# Shaping a nanobody against translation initiation factor IF-3

The nanobody covers a mostly helical patch in the C-terminal part of translation initiation factor IF-3 from *Acinetobacter baumannii*. Here glutamines and charged side chains lie among leucines and alanines, and neighbouring strands add two methionines. Every structure and effect on binding described here is computed, and none has been measured.

Target sequence: MKQPDRNQQQGAKSNRPAINDEIRAKEVRLVGADGEQKGIVSLNEALRAAEDADLDLVEIVANAEPPVCKIMDYNKHLFDLKQKQKDAKKKQHQVQVKEIKLRPATDVGDYQVKLRAILKFLEEGNKVKITLRFRGREMAHQQLGLAQLQKIEADVAELGVVEQAPKMEGRQMGMLLGPKKKK

Starting nanobody: EVQLLESGGGEVQPGGSLRLSCAASGFSFRRLAMSWYRQAPGKQREWVSTIGNGGLQIYAESVKGRFTISRDNAKNTLYLQMSSLRAEDTAVYYCAALSLNGDSDPDNPLSVITYWGQGTLVTVKP

A model of the two together, with the target as the first chain:
Amino acid sequence: MKQPDRNQQQGAKSNRPAINDEIRAKEVRLVGADGEQKGIVSLNEALRAAEDADLDLVEIVANAEPPVCKIMDYNKHLFDLKQKQKDAKKKQHQVQVKEIKLRPATDVGDYQVKLRAILKFLEEGNKVKITLRFRGREMAHQQLGLAQLQKIEADVAELGVVEQAPKMEGRQMGMLLGPKKKK
Amino acid sequence: EVQLLESGGGEVQPGGSLRLSCAASGFSFRRLAMSWYRQAPGKQREWVSTIGNGGLQIYAESVKGRFTISRDNAKNTLYLQMSSLRAEDTAVYYCAALSLNGDSDPDNPLSVITYWGQGTLVTVKP
Repeated sequence: MKQPDRNQQQGAKSNRPAINDEIRAKEVRLVGADGEQKGIVSLNEALRAAEDADLDLVEIVANAEPPVCKIMDYNKHLFDLKQKQKDAKKKQHQVQVKEIKLRPATDVGDYQVKLRAILKFLEEGNKVKITLRFRGREMAHQQLGLAQLQKIEADVAELGVVEQAPKMEGRQMGMLLGPKKKK
Repeated sequence: EVQLLESGGGEVQPGGSLRLSCAASGFSFRRLAMSWYRQAPGKQREWVSTIGNGGLQIYAESVKGRFTISRDNAKNTLYLQMSSLRAEDTAVYYCAALSLNGDSDPDNPLSVITYWGQGTLVTVKP
């Protein structure tokens, strides 16, 4: 199952650690598979300990003096790292509430930019709070703001739904959109 | 075709009440915000009240507290309950449906298209 030897055609430069016969130090600080500190030993002693355990010798801290090496199953280590990365990505995919602010008389260009942002946020699985703020004379034109929210609802209907209908809160009119659930 | 038919206007004494109705057809009534406007003799048409498709009610300051807008989506009917009427409320009242996306210009998708009724006259005697 383990293949500790690396042959001469190990040409790729990568950020992965040196393993087994790739390690060049004369002495290493050895950590056992169980985490036991085994002190400073010769490279040959460390390699033999890994071979006796049917595991790999992995240089985990190359810039230490001497370098720190650990006995481990390197393929299992790579699998565990990939799983840890998957779990971290799942935690990052939390639903967020994005806010998009509009004016009661938003021009065509600005509307299109904001609509694209709303659609993108909904496609990513986020909720979107749409906020219209009315200033001064704009309160006399509240119906135009409500018409804009009506248009947004229609324009996003394939990707989103209204979770909170338009409300007035002081001088702001707000609406909450949520993403449509996929199959 | 869009049709909006107002009714319920008439003469009333100051302080009195009237209820206006607007029967709507030819469009999806429940999906549009619906409004009342009014036009007094010699004046520009002015916004009175709007009710959203989600039920939000908004009013011009001059009528807040005296007028109540409502809708019955099952009957495709818009209402305006007017109370504490004053001489300055005398006007022709119009039912309106507001759409930014009716027969809109593709070059201006935010243009407002307003469909109007014929109006109903409310007279508050001095």

Numbering runs sequentially along each chain, without an antibody scheme. At the start, the binder's framework residues Tyr37 and Trp47 meet target Gln143, and the backbones of binder Ala33 and Leu98 hydrogen-bond to target Gln150. In CDR2, binder Leu56 rests against target Pro166, Lys167, Met168 and Met173. All substitutions are in the binder, and each mutant is built on, and compared with, the best design so far.

## 1. L110E

L110E, in CDR3, is predicted to strengthen binding greatly. Leucine lies against target Tyr111 and Lys151, whereas glutamate has no stable partner. The nanobody shifts, and its Ser35 and Thr50 gain hydrogen bonds to target Gln143. The benefit may therefore come from the new pose. L110E is carried forward.

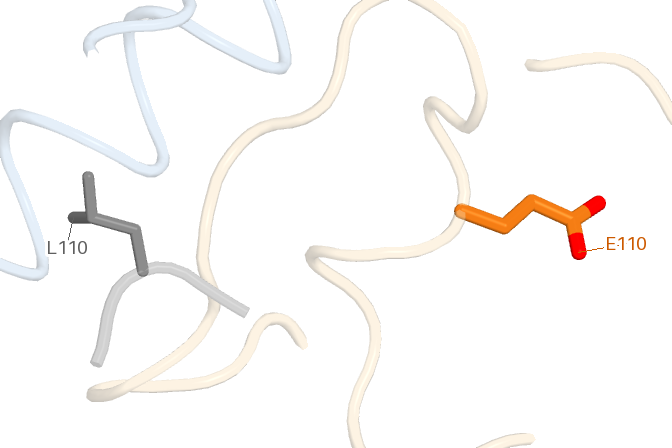
L110E, with the old binder overlaid on the new pose, the old side chain gray and the new orange; target residues, blue in close-ups, are too distant to appear. The close-ups each come from a single predicted structure, whose polar contacts are dashed; some don't hold up in repeat predictions, and the text doesn't count them.

## 2. R31N/G52L

R31N/G52L is predicted to weaken binding severely. Beforehand, Arg31 in CDR1 only grazes target Gln150, as Gly52 in CDR2 does target Leu146. The mutant cannot be placed reliably. Leucine may not fit where glycine sits, but neither substitution is tested alone, and both are dropped.

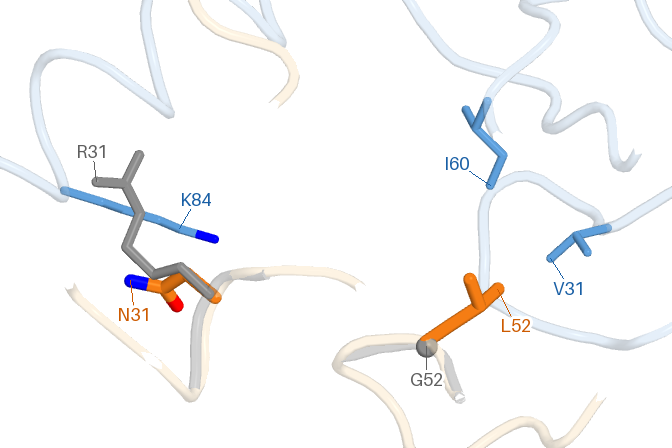
R31N/G52L, with the old binder overlaid on the new pose, near target Val31, Ile60 and Lys84.

## 3. L32S/G102E

With L32S/G102E, predicted binding is far weaker. Binder Leu32 and Gly102 originally just brush target Gln150 and Lys151, respectively. The mutant has no trustworthy pose, so contacts cannot explain the loss. The pair is discarded.

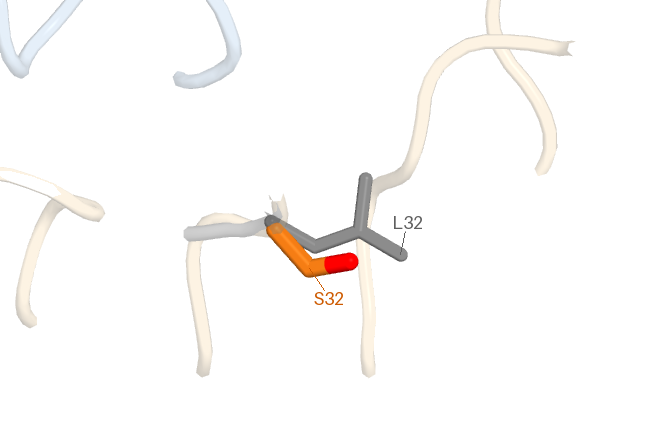
L32S, with the old binder overlaid on the new pose and no target residue near enough to draw.

## 4. I58V/D107E

I58V/D107E is predicted to strengthen binding slightly. In CDR2, the smaller valine retains isoleucine's contacts with target Gln142 and Leu146, while binder Thr50 and Leu56 now also reach Leu146. Neither acid at CDR3 position 107 holds a steady contact. Closer packing around target Leu146 is a plausible cause, though the credit cannot be divided. Both substitutions are kept.

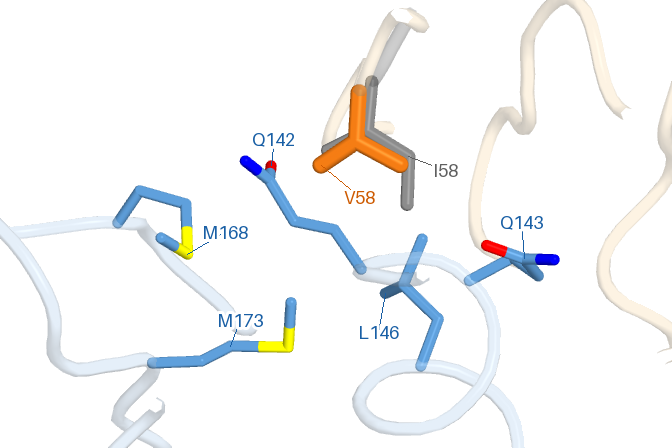
I58V beside target Gln142, Gln143, Leu146, Met168 and Met173.

## 5. V58T

For V58T, the prediction is slightly weaker binding. Threonine replaces one of valine's methyl groups with a hydroxyl, retaining target Gln142 but losing Leu146. A polar group probably suits this partly hydrophobic spot less well. Valine stays.

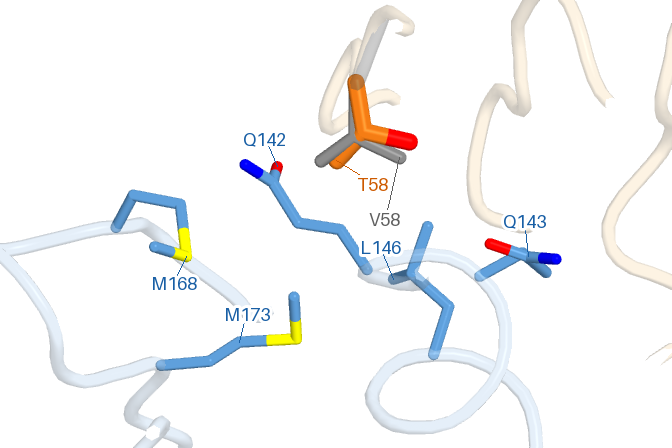
V58T beside target Gln142, Gln143, Leu146, Met168 and Met173.

## 6. P109Y

P109Y leaves predicted binding essentially unchanged. Like proline, this CDR3 tyrosine leans on target His141. It also hydrogen-bonds to the backbone of target Ala140 and, through its own backbone, to target Gln143. These bonds may merely replace bonds to water. Proline is retained.

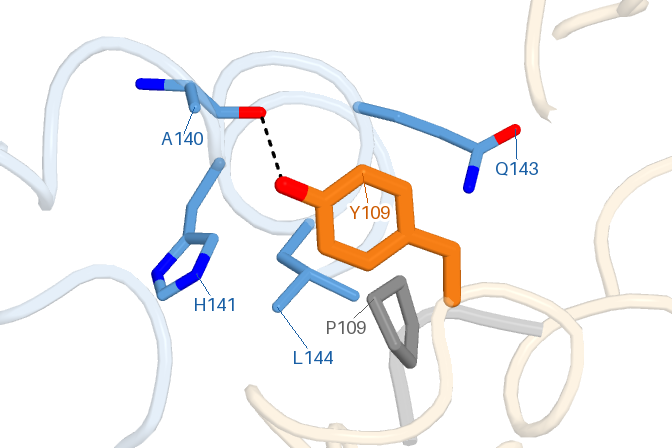
P109Y with target Ala140, His141, Gln143 and Leu144.

## 7. S104Y

S104Y, in CDR3, is predicted to weaken binding. Tyrosine preserves serine's contact with target Ala105, reaches target Leu144 and hydrogen-bonds to target His141. However, binder Val58, Pro106 and Val112 lose their packing against target Leu146, Ala105 and Leu144, respectively. The bulky ring appears to disturb the surrounding fit, and serine stays.

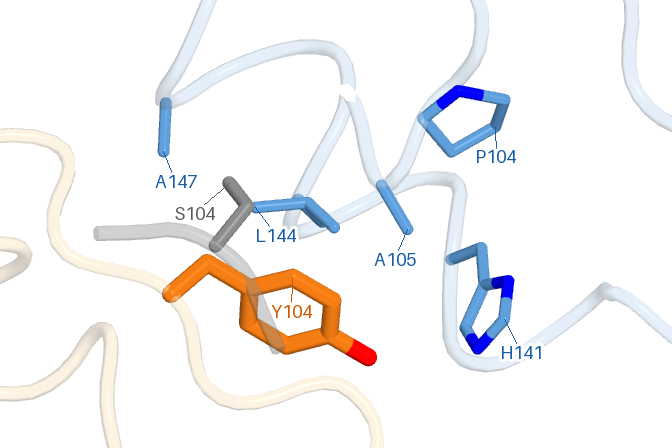
S104Y among target Pro104, Ala105, His141, Leu144 and Ala147.

## 8. L32Y/P106S

L32Y/P106S makes little difference to predicted binding. Binder position 32 still only skims target Gln150. In CDR3, proline's packing against target Ala105 gives way to serine's faint contact with Ala105 and Leu144. Elsewhere, gains may offset losses: binder Trp47 picks up target Ala140 and Gln142, while binder Asn53 loses its hydrogen bond to target Glu153. Neither substitution is kept.

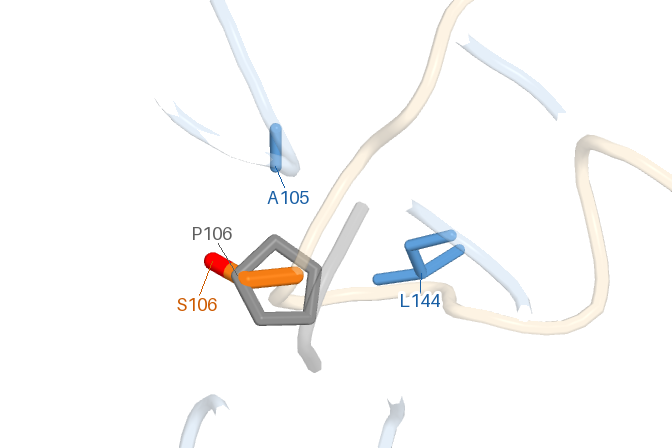
P106S near target Ala105 and Leu144.

## 9. L56P

L56P is predicted to weaken binding sharply. This CDR2 leucine spans target Leu146, Pro166, Lys167, Met168 and Met173, but proline reaches only Pro166. The hydrogen bond from binder Asn53 to target Glu153 also disappears. Proline is probably too short to cover this largely hydrophobic patch and may distort the loop. Leucine remains.

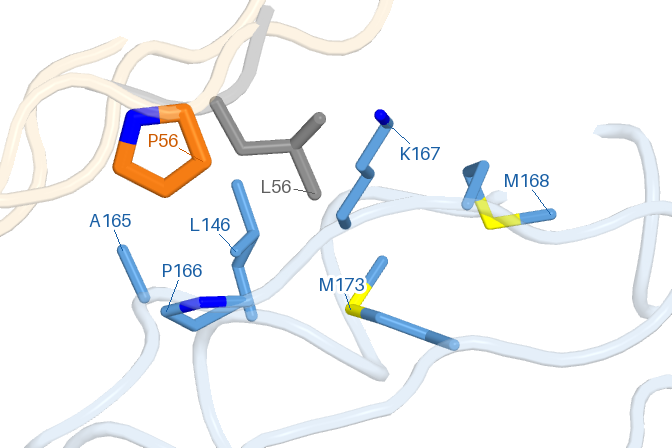
L56P facing target Leu146, Ala165, Pro166, Lys167, Met168 and Met173.

## 10. L32Q/P106I

L32Q/P106I is predicted to strengthen binding. Glutamine, like leucine, hardly meets target Gln150. Isoleucine trades proline's contact with target Ala105 for packing against target Arg137, Glu138 and His141, and binder Ser104 gains a hydrogen bond to the backbone of target Leu144. Binder Val58 loses target Leu146. The new CDR3 contacts offer a likely explanation, although neither substitution is isolated. Both are carried forward.

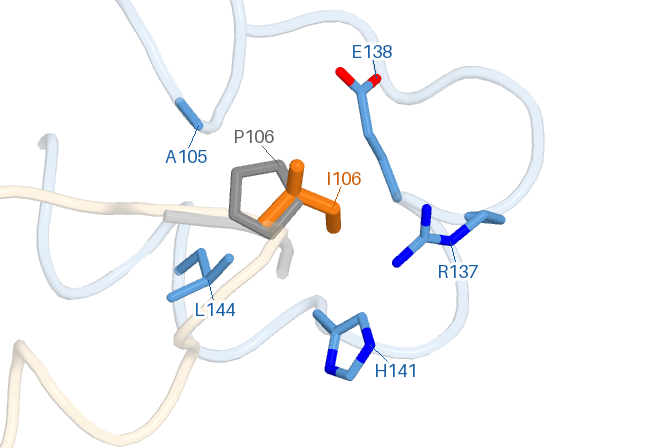
P106I with target Ala105, Arg137, Glu138, His141 and Leu144.

## 11. L100G/I106P

With L100G/I106P, binding is predicted to weaken greatly. Binder Leu100 lies against target Gln150, which glycine scarcely reaches. Proline at 106 leaves target Arg137, Glu138 and His141 for Ala105 and Leu144. Salt bridges from binder Asp103 to target Lys151 and from binder Glu107 to target Arg137 vanish, suggesting that CDR3 loosens broadly. Either substitution could be responsible, and both are rejected.

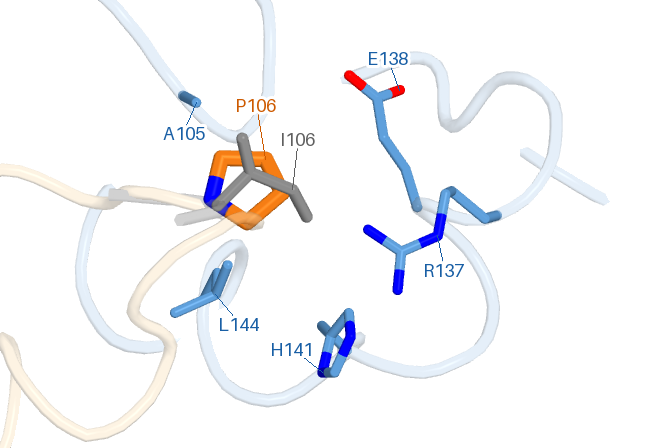
I106P with target Ala105, Arg137, Glu138, His141 and Leu144.

## 12. N101Y/I106T

N101Y/I106T brings a large predicted loss of binding. Tyrosine settles against target Ala154, where asparagine only grazed target Lys151, but threonine makes just glancing contacts in place of isoleucine's packing. Binder Ser104 loses its hydrogen bond to target Leu144, and binder Glu107 its salt bridge to target Arg137. Isoleucine may brace this stretch of CDR3, though harm from the tyrosine cannot be excluded. The pair is dropped.

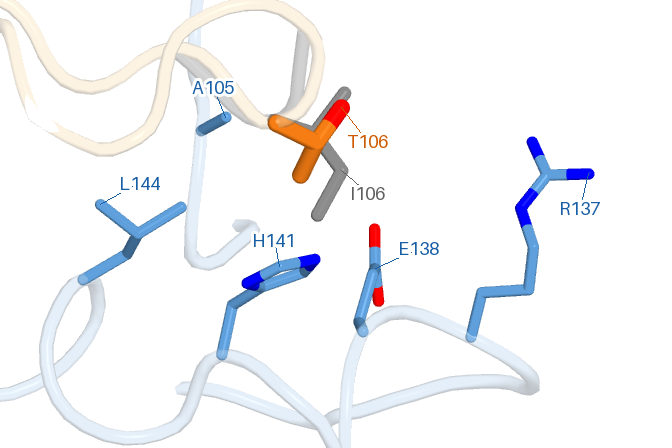
I106T with target Ala105, Arg137, Glu138, His141 and Leu144.

## 13. G102D/P109L

G102D/P109L is predicted to weaken binding substantially. Aspartate forms a salt bridge with target Lys151, which glycine only brushed, and leucine adds target Leu144 to proline's contact with His141. Yet binder Asp103 loses its own bridge to Lys151, and binder Ser99 and Leu100 lose their hold on target Gln150. The new contacts seem to displace more useful ones. Neither substitution is retained.

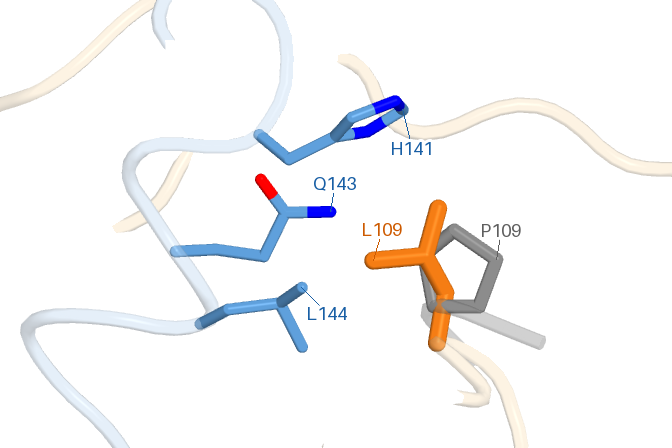
P109L beside target His141, Gln143 and Leu144.

## 14. D105Y/E107Q

For D105Y/E107Q, predicted binding falls steeply. Beforehand, binder Asp105 lightly touches target Ala105 and Leu144, and binder Glu107 pairs with target Arg137. Removing both negative charges leaves no dependable pose. Losing the salt bridge may contribute, but so may the added ring. Both substitutions are discarded.

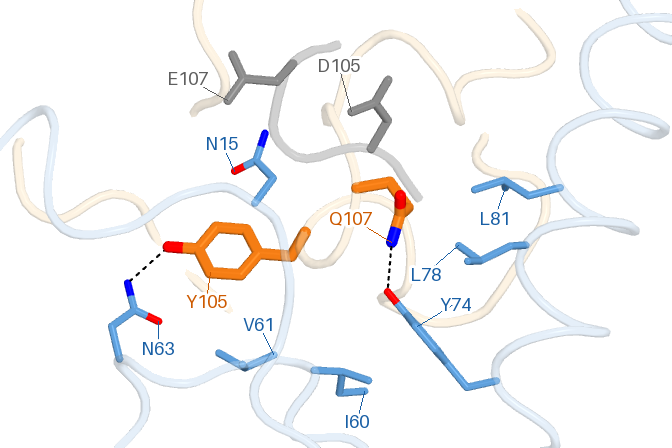
D105Y/E107Q, with the old binder overlaid on the new pose, near target Asn15, Ile60, Val61, Asn63, Tyr74, Leu78 and Leu81.

## What this target wants

The best design overall is mutant 10, carrying L32Q/I58V/P106I/D107E/L110E. Its interface is confidently modelled, and it is predicted to bind far more strongly than the starting nanobody.

Final nanobody: EVQLLESGGGEVQPGGSLRLSCAASGFSFRRQAMSWYRQAPGKQREWVSTIGNGGLQVYAESVKGRFTISRDNAKNTLYLQMSSLRAEDTAVYYCAALSLNGDSDIENPESVITYWGQGTLVTVKP

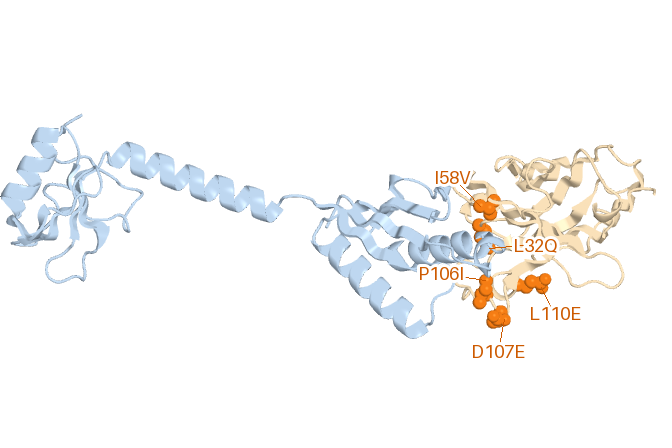
The final complex, with the target pale blue, the binder pale orange and the substituted side chains as orange spheres.

In the binder's CDR2, the predictions favor leucine at 56 to cover the patch around target Leu146, Met168 and Met173, and mildly prefer valine to threonine at 58. Binder Trp47 and Thr50 pack against target Gln143, while the backbones of binder Ala33, Leu98 and Ser99 hydrogen-bond to target Gln150.

In CDR3, they favor a small serine at 104 and glutamate over leucine at 110. Paired substitutions also suggest, less certainly, aliphatic side chains at 100 and 106, and preserving the acids at 103 and 107 that face target Lys151 and Arg137.

The predictions disfavor proline at binder position 56 and tyrosine at 104. They also counsel caution with lightly contacting residues such as binder Gly52 and Gly102, and with any new contact made at the expense of existing ones.